Scientist: An arginine in a loop of our target, a bacterial mRNA interferase, lies where a tryptophan, a glutamate and a tyrosine of the starting nanobody meet.

The target sequence is MNIQRGDIVLVDYPYTSSNETKVRPVLVIQNDRDNQRLKNTIIIQITTQTQRSLEPTQLLIKMATHEGQQSGLRQDSVINCVNLLTLSKDKILRKLGQLPNSSLEKVNDCLKAALELT

The starting nanobody is QVQLVESGGGLVQPGGSLRLSCAASGFTFSDNWMTWVRQAPGKGPEWIATISPLGVSNYDDSTKGRFTISRDNAKNTLYLQMTSLKPEDTALYYCAKEDPYGYPVLLWEFKYRGPGTQVTVSS

Predicted complex (target, then binder):
């Protein structure tokens, strides 16, 4: 599967607190040079828990908007830029959609906040 | 009860075109994400395209640029316009209603789908 930074993909997600895996949407944030050459990619967790959506490390995606539906997410969701994970590309099951560039620029700001970058 | 009935399949030459239709009833069509999926002999189901309630479409790479998903919410009908057909497109084509809640349950087992319409691409 050919993936790019900004893709929203469905993955077989490993939980650290159990032996179970669950299929979940995530955002690909690794640069595309490495996406094309490495077996692993870097992803950000997406959750439907919206109670922290105003924090500078969180980005709300609303399904009522055309850009929200372009993401392929089925519910209002939060991209949690604190929860970064390296994941094998073999765990990627399906591409759901993409974030538009304007939303991905906001993700960049959320990542800077999460990692204390300028 | 959910009902989905596909039509418009048939035998077509390579390079040809077909338009598939799916008549939907038993649910609020305009509120639902709708999907085309196909299954070739001896293979598992293959996702083709999905269209949102607002008309935003996403396509699998294998059919990108050749197939177009669309919907008519007034007629409760889903469409798949297929062009530049290839022998590898030969399959049973299903219309499916996606469950809007929870991702792991929906993508690999399409619970609500019709009986399918056969597309055969052969010289």
């Amino acid at each position: 599967m050919n993936i790019q930074r900004g893709d929203i993909v469905l993955v077989d997600y490993p939980y650290t607190s159990s032996n179970e895996t669950k299929v979940r949407p995530v955002l690909v944030i690794q640069n595309d040079r490495d996406n094309q050459r490495l077996k692993n990619t870097i992803i950000i967790q997406i959750t439907t828990q919206t109670q922290r959506s105003l924090e500078p490390t969180q980005l709300l995606i609303k399904m009522a908007t055309h850009e929200g539906q372009q993401s392929g997410l089925r519910q209002d969701s939060v991209i949690n830029c604190v929860n970064l994970l390296t994941l094998s590309k073999d765990k990627i099951l399906r591409k759901l959609g993409q974030l538009p560039n304007s939303s991905l620029e906001k993700v960049n700001d959320c990542l800077k906040a999460a990692l204390e970058l300028t | 009860q959910v009902q989905l009935v596909e039509s418009g399949g048939g035998l077509v030459q390579p390079g040809g075109s077909l338009r598939l239709s799916c008549a939907a009833s038993g649910f609020t069509f305009s509120d639902n994400w709708m999907t085309w999926v196909r299954q070739a002999p001896g293979k598992g189901p293959e996702w083709i395209a999905t269209i949102s309630p607002l008309g935003v479409s996403n396509y699998d790479d294998s059919t990108k640029g050749r197939f177009t998903i669309s919907r008519d919410n007034a007629k409760n009908t889903l469409y798949l316009q297929m062009t530049s057909l290839k022998p590898e497109d030969t399959a049973l084509y299903y219309c499916a209603k996606e469950d809007p809640y929870g991702y792991p349950v929906l993508l690999w087992e399409f619970k609500y789908r019709g009986p399918g319409t056969q597309v055969t691409v052969s010289s």

Colleague: That is target Arg74, numbering each chain sequentially rather than by an antibody scheme. All the structures and binding effects we discuss are computed, and none is measured in a laboratory. Each variant is compared with the current lead, initially the starting nanobody.

Scientist: What does Ser52Leu + Tyr101Phe + Tyr103Thr do to the binder? Ser52 in CDR2 hydrogen-bonds to target Gln69. In CDR3, Tyr101 rests against target Gln75, while Tyr103 contacts target Leu10, Pro25, Leu73, Arg74 and Leu96 and hydrogen-bonds to the Arg74 backbone.

Colleague: It is much less likely to bind, by the model. No reliable placement emerges, so the new contacts are unknown. Threonine probably cannot cover the tyrosine's patch, though any of the substitutions could contribute.

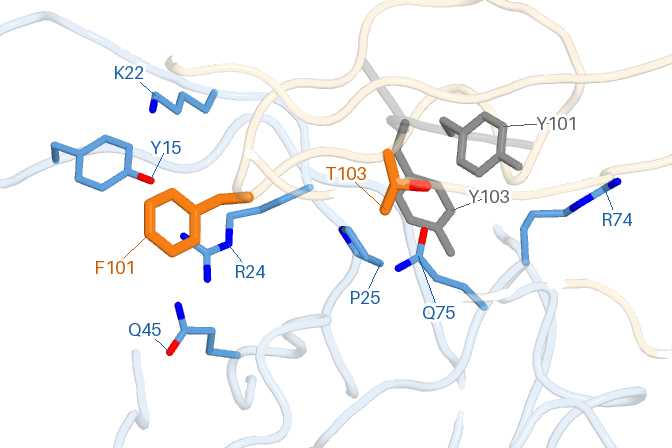
Tyr103Thr and Tyr101Phe near target Pro25, Arg74 and Gln75, with old side chains gray, new ones orange and target residues blue. Here and below, any dashes link polar atoms that lie close in one sampled model; the text goes by what most predictions agree on, which may be fewer bonds.

Scientist: And Ser52Phe + Pro53Gly + Leu107Gly? Beside Ser52, Pro53 only grazes target Gln69, and Leu107 in CDR3 has no lasting contact.

Colleague: That ranks far lower, without a dependable structure. Phenylalanine cannot make serine's hydrogen bond, and the glycines may loosen both loops.

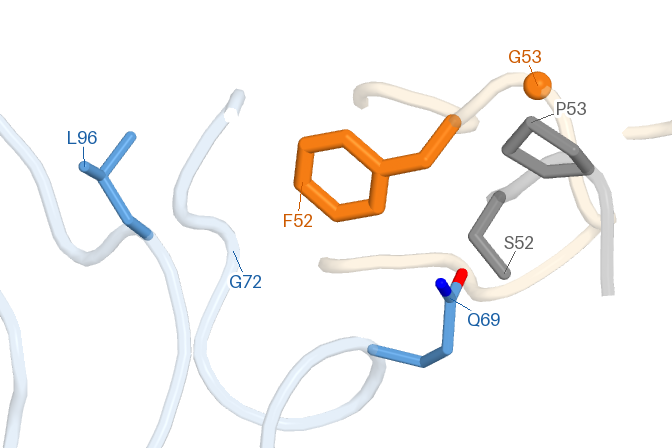
Ser52Phe and Pro53Gly with target Gln69, Gly72 and Leu96.

Scientist: Thr50 in CDR2 hydrogen-bonds to Arg94, on a target strand. What about Thr50Arg + Ser52Arg + Tyr103Leu?

Colleague: The modelled interaction gets much weaker, and its geometry is unclear. Added positive charge plausibly suits a site containing Arg74 and Arg94 poorly, but the binder also loses an aromatic ring.

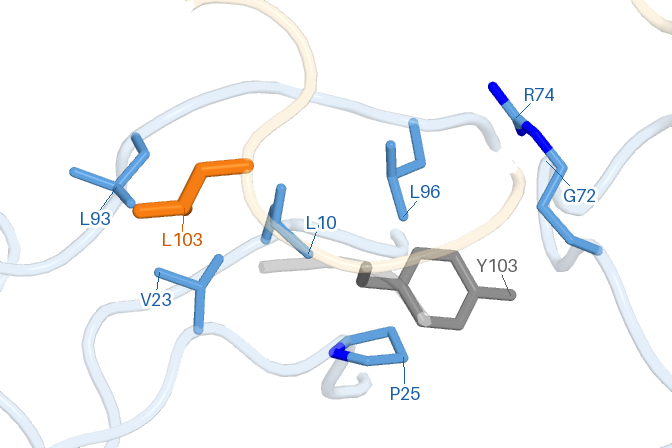
Tyr103Leu laid onto the lead's pose, near target Leu10, Pro25, Arg74 and Leu96.

Scientist: Take Leu54Gln + Glu98Asp + Pro104Met. Leu54 in CDR2 touches target Gln69 and bonds to it through its own backbone. In CDR3, Glu98 forms salt bridges with target Arg74 and Arg94, while Pro104 makes no consistent contact.

Colleague: It is predicted to be strongly deleterious. There is no trustworthy pose to inspect, but aspartate, one carbon shorter than glutamate, may struggle to reach both arginines. Its effect isn't isolated here.

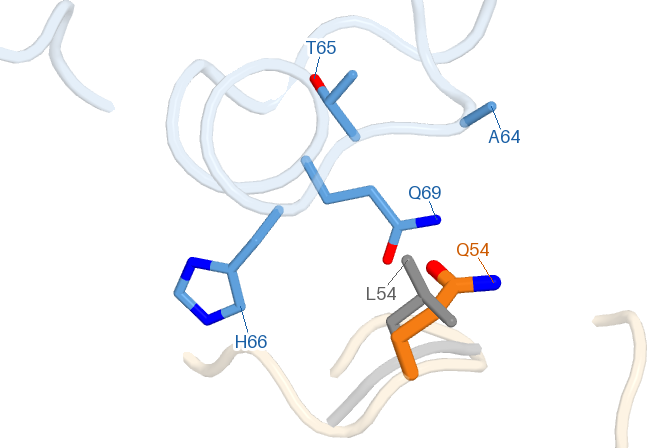
Leu54Gln overlaid on the lead's pose, beside target His66 and Gln69.

Scientist: What about Tyr103Val alone, replacing the ring that lies against target Leu10, Pro25 and Leu96?

Colleague: It ranks lower, with no settled placement. Valine is hydrophobic but short, so I infer that this patch also calls for tyrosine's reach, its hydrogen bond, or both.

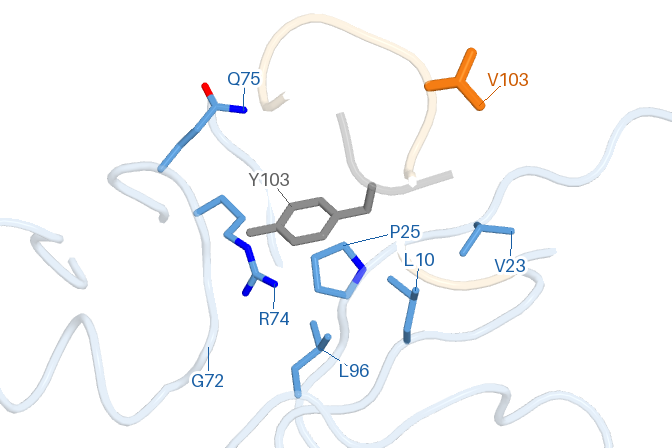
Tyr103Val laid onto the lead's pose, among target Leu10, Pro25, Arg74 and Leu96.

Scientist: Trp33 in CDR1 lies across target Gln69, Gly72 and Arg74. How does Trp33Glu + Tyr101Leu + Leu107Glu fare?

Colleague: It is expected to hurt badly, and the new contacts are unresolved. Glutamates might seem suited to nearby arginines, but apparently they cannot make up for the aromatic surface removed here.

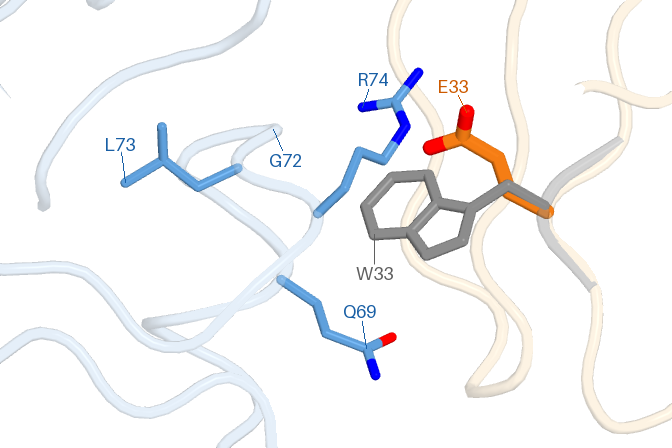
Trp33Glu superimposed on the lead's pose, with target Gln69, Gly72 and Arg74.

Scientist: And Tyr101Asp by itself, where the ring meets target Gln75?

Colleague: Binding becomes far less likely, by the model, with no clear docking arrangement. A small charged group probably cannot replace the ring's flat contact with glutamine, and it is costly to shield from water.

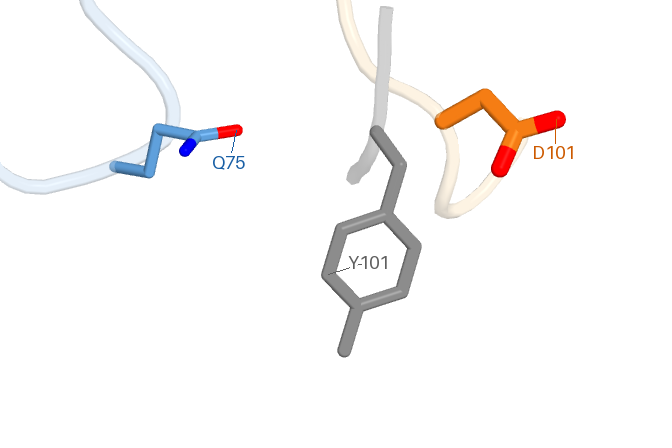
Tyr101Asp beside target Gln75.

Scientist: Asn58 in CDR2 touches target Leu96 and hydrogen-bonds to its backbone. What happens with Leu54Ala + Asn58Leu + Glu98Asp?

Colleague: It ranks much lower and has no convincing pose. Leucine's side chain cannot form that bond. Glu98Asp again appears in a poor variant, which is suggestive, but again it has company.

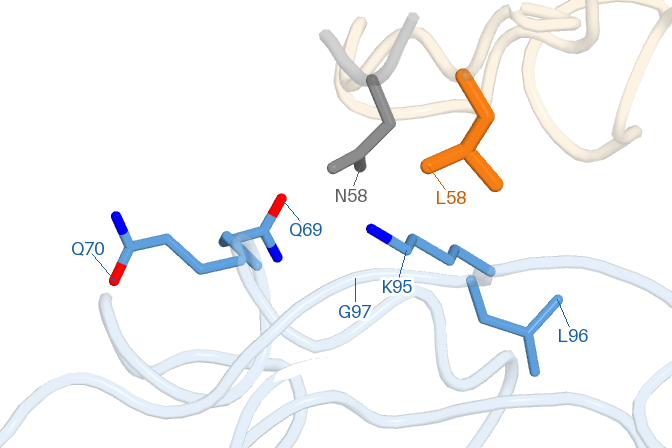
Asn58Leu near target Gln70, Lys95 and Leu96.

Scientist: Suppose Ser52Phe comes alone, changing just the serine bonded to target Gln69.

Colleague: That is enough to make the modelled interaction much weaker. The placement is uncertain, but a bulky ring presumably fits badly where a small hydroxyl meets the glutamine's amide.

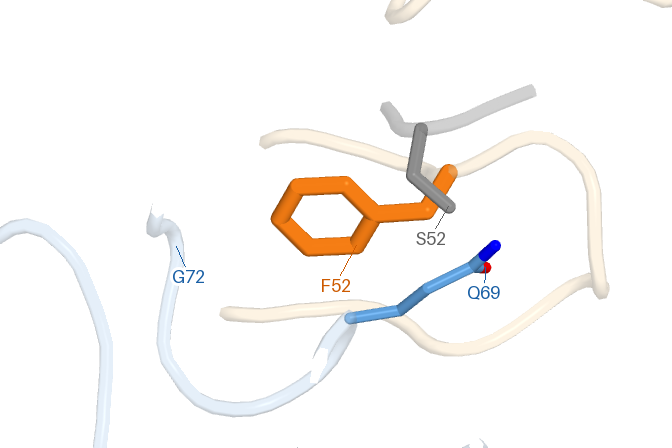
Ser52Phe with target Gln69 and Gly72.

Scientist: Pro53Asn + Pro104Trp + Leu107Ile changes binder residues with little or no target contact. Does it matter?

Colleague: It is predicted to be deleterious, and the binder's position becomes unclear. The contacts don't explain this, although replacing prolines could alter loop shape.

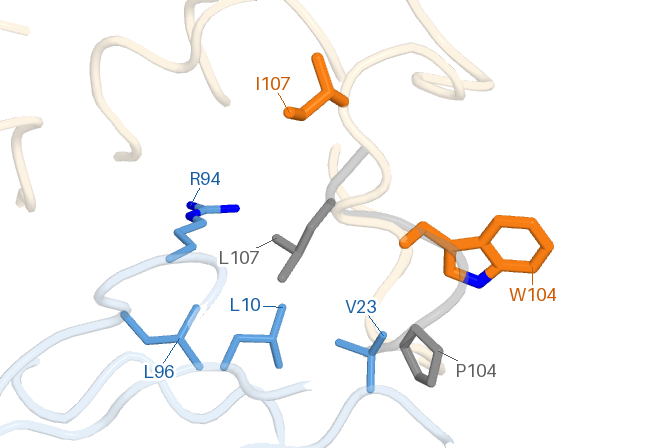
Pro104Trp and Leu107Ile laid onto the lead's pose, near target Leu10, Val23, Arg94 and Leu96.

Scientist: And only Leu107Lys, at that leucine with no regular partner on the target?

Colleague: It is expected to hurt, and gives no reliable structure. No direct contact accounts for that. Perhaps lysine disturbs CDR3, or its charge is unwelcome near target Arg94.

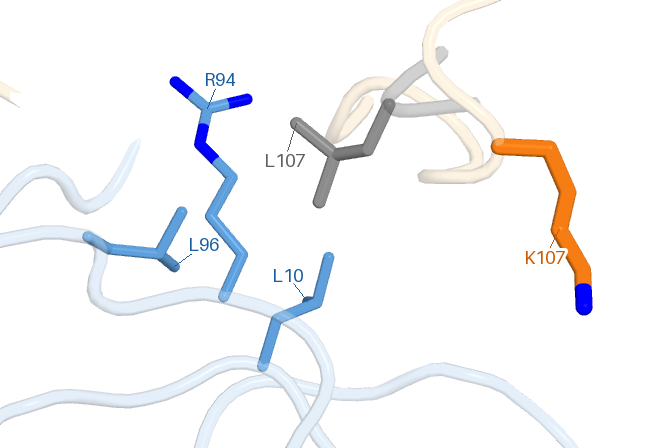
Leu107Lys overlaid on the lead's pose, with target Leu10, Arg94 and Leu96.

Scientist: How about Ser52Leu + Leu54Gln + Pro100Arg? Ser52 and Leu54 both hold target Gln69, and Pro100 in CDR3 brushes target Arg74 and Gln75.

Colleague: This ranks far lower, leaving the contacts undefined. Losing the serine hydroxyl and bringing arginine near target Arg74 are both plausible causes.

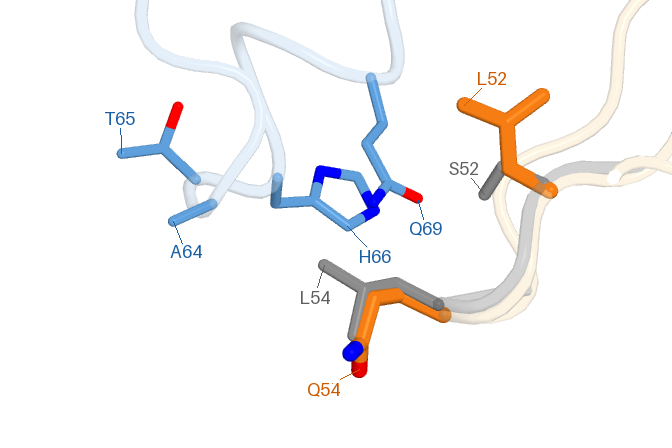
Leu54Gln and Ser52Leu laid onto the lead's pose, beside target His66 and Gln69.

Scientist: Tyr103Gln puts an amide in place of the ring whose residue bonds to the target's Arg74 backbone. What follows?

Colleague: The binder is much less likely to bind, by the model, and cannot be placed with confidence. The drop exceeds valine's, suggesting that hydrogen-bonding ability alone serves this largely nonpolar patch poorly.

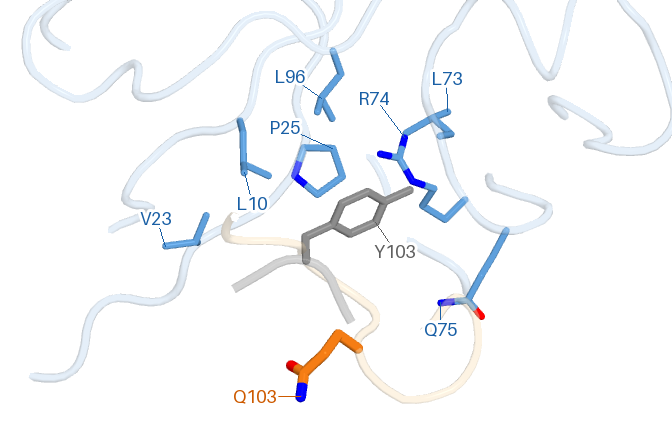
Tyr103Gln superimposed on the lead's pose, among target Leu10, Pro25, Arg74 and Leu96.

Scientist: What of Ser52Gly + Pro100Ala + Leu107Thr? These are all smaller residues, and of the originals only Ser52 has a firm contact, with target Gln69.

Colleague: The modelled interaction weakens sharply, with no clear pose. Glycine cannot crowd anything, so a missing hydroxyl or looser loops may be responsible. The starting nanobody remains the current lead.

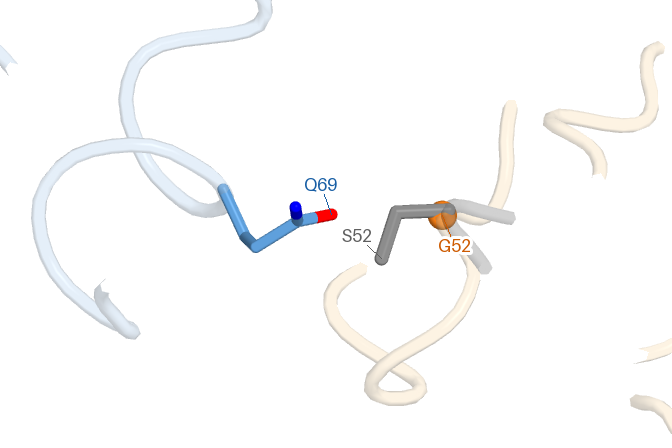
Ser52Gly beside target Gln69.

Scientist: Consider Thr50Gln + Pro104Thr + Phe110Tyr. Thr50 bonds to target Arg94, whereas Pro104 and Phe110 in CDR3 have no persistent contacts.

Colleague: It ranks higher and becomes the current lead. Gln50 keeps the bond to target Arg94 and adds one to the target's Leu96 backbone. The Thr104 backbone and Tyr110 also hydrogen-bond to Arg94, and binder Val105 now meets target Leu93. Meanwhile, binder Asn58 loses its bond to Leu96, and Tyr103 its contact with target Leu73. The richer polar network around Arg94 probably outweighs those losses, though no single substitution can take the credit.

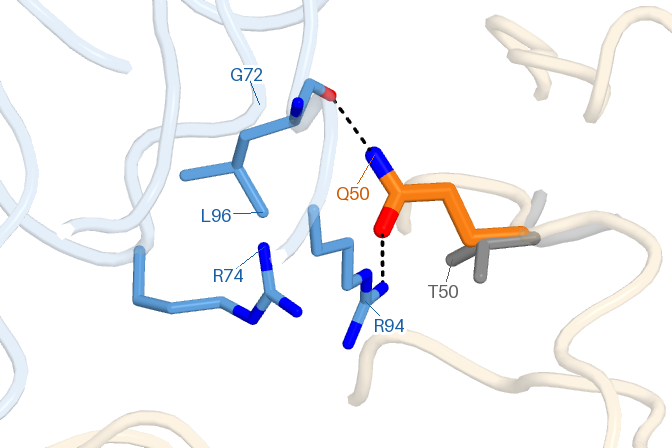
Thr50Gln with target Arg74, Arg94 and Leu96.

Scientist: On that lead, what does Trp108Ser do? This CDR3 tryptophan has no stable target contact.

Colleague: It is predicted to be beneficial and is carried forward into the current lead. Serine doesn't engage the target either, but binder Val105 gains contact with target Leu10. Removing the bulky ring may let the loop settle differently.

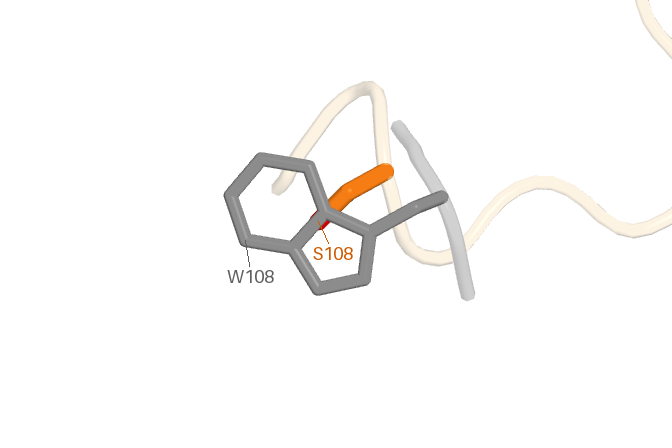
Trp108Ser, with no target residue close enough to be drawn.

Scientist: And Trp33His + Pro53Tyr + Asn58Thr? Trp33 still covers target Gln69, Gly72 and Arg74, and Pro53 skims Gln69. Asn58 now hydrogen-bonds to the side chain and backbone of target Gln70.

Colleague: That is expected to hurt greatly, so the lead stays. Without a dependable pose, I can only suggest that histidine covers less surface, tyrosine crowds the loop, or threonine falls short of Gln70.

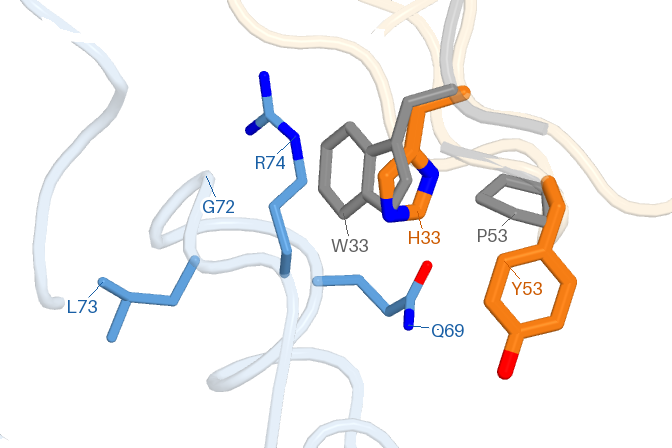
Trp33His and Pro53Tyr laid onto the lead's pose, near target Gln69, Gly72 and Arg74.

Scientist: What about Gln50Thr + Thr104Gly + Leu106Gly? Gln50 bonds to target Arg94 and Leu96, Thr104 uses its backbone to bond to Arg94, and Leu106 in CDR3 has no sustained contact.

Colleague: It ranks far below the current lead. Thr50 loses glutamine's bonds and only brushes target Arg74 and Arg94, while Gly104 keeps the backbone bond. Binder Val105 leaves target Leu10, although Leu54 regains its backbone bond to target Gln69 and Asn58 touches target Leu96 again. Shorter reach at position 50 and a more flexible CDR3 could both contribute.

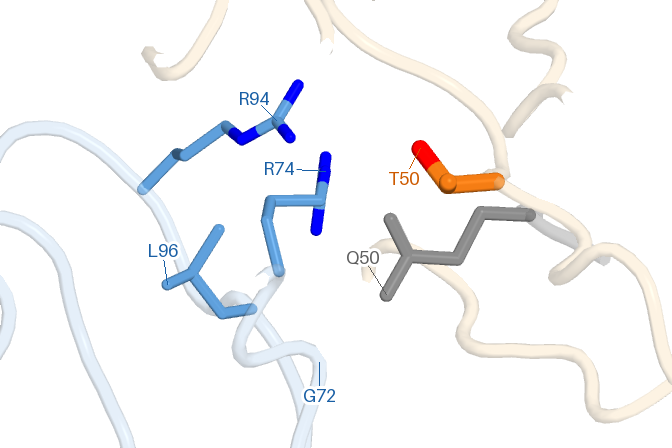
Gln50Thr with target Arg74, Arg94 and Leu96.

Scientist: Which design comes out best overall?

Colleague: The one carrying Thr50Gln + Pro104Thr + Trp108Ser + Phe110Tyr. It is far more likely to bind than the starting nanobody, by the model, although confidence in its predicted interface is moderate.

Its sequence is QVQLVESGGGLVQPGGSLRLSCAASGFTFSDNWMTWVRQAPGKGPEWIAQISPLGVSNYDDSTKGRFTISRDNAKNTLYLQMTSLKPEDTALYYCAKEDPYGYTVLLSEYKYRGPGTQVTVSS

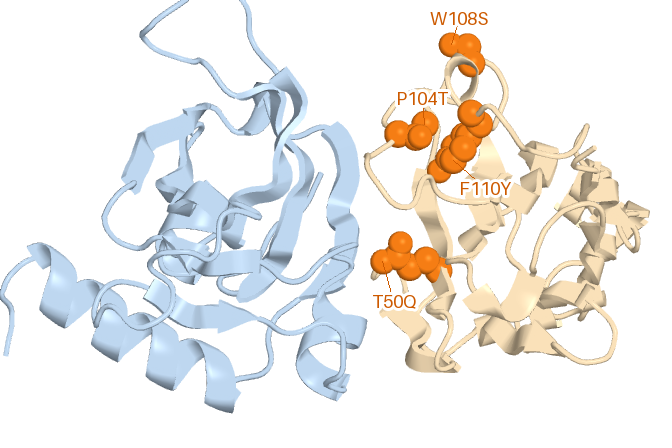
The final complex, with the target pale blue, the binder pale orange and side chains that differ from the start as orange spheres.

Scientist: So what does this target want from a binder?

Colleague: The predictions favor acidic and polar partners for its arginines. Binder Glu98 bridges target Arg74 and Arg94, while Gln50, Tyr110 and the backbone at 104, introduced together, hydrogen-bond to Arg94. From the framework, Trp47 lies against Arg94 and Asp61 pairs with target Lys95.

They also favor aromatic cover: Tyr103 on the target's Leu10, Pro25 and Leu96 patch, Tyr101 on target Gln75 and, less certainly because it never changes alone, Trp33 across target Gln69 to Arg74. Small, polar Ser52 suits target Gln69, and nonpolar Val105 suits target Leu10, Val23 and Leu93. Away from the contacts, serine is preferred over tryptophan at binder position 108.

In the binder, the predictions argue against phenylalanine at 52, aspartate at 101, valine or glutamine at 103, and lysine at 107. Shortening Glu98 and adding arginines or loop glycines also look unfavorable, though that evidence comes only from combined substitutions.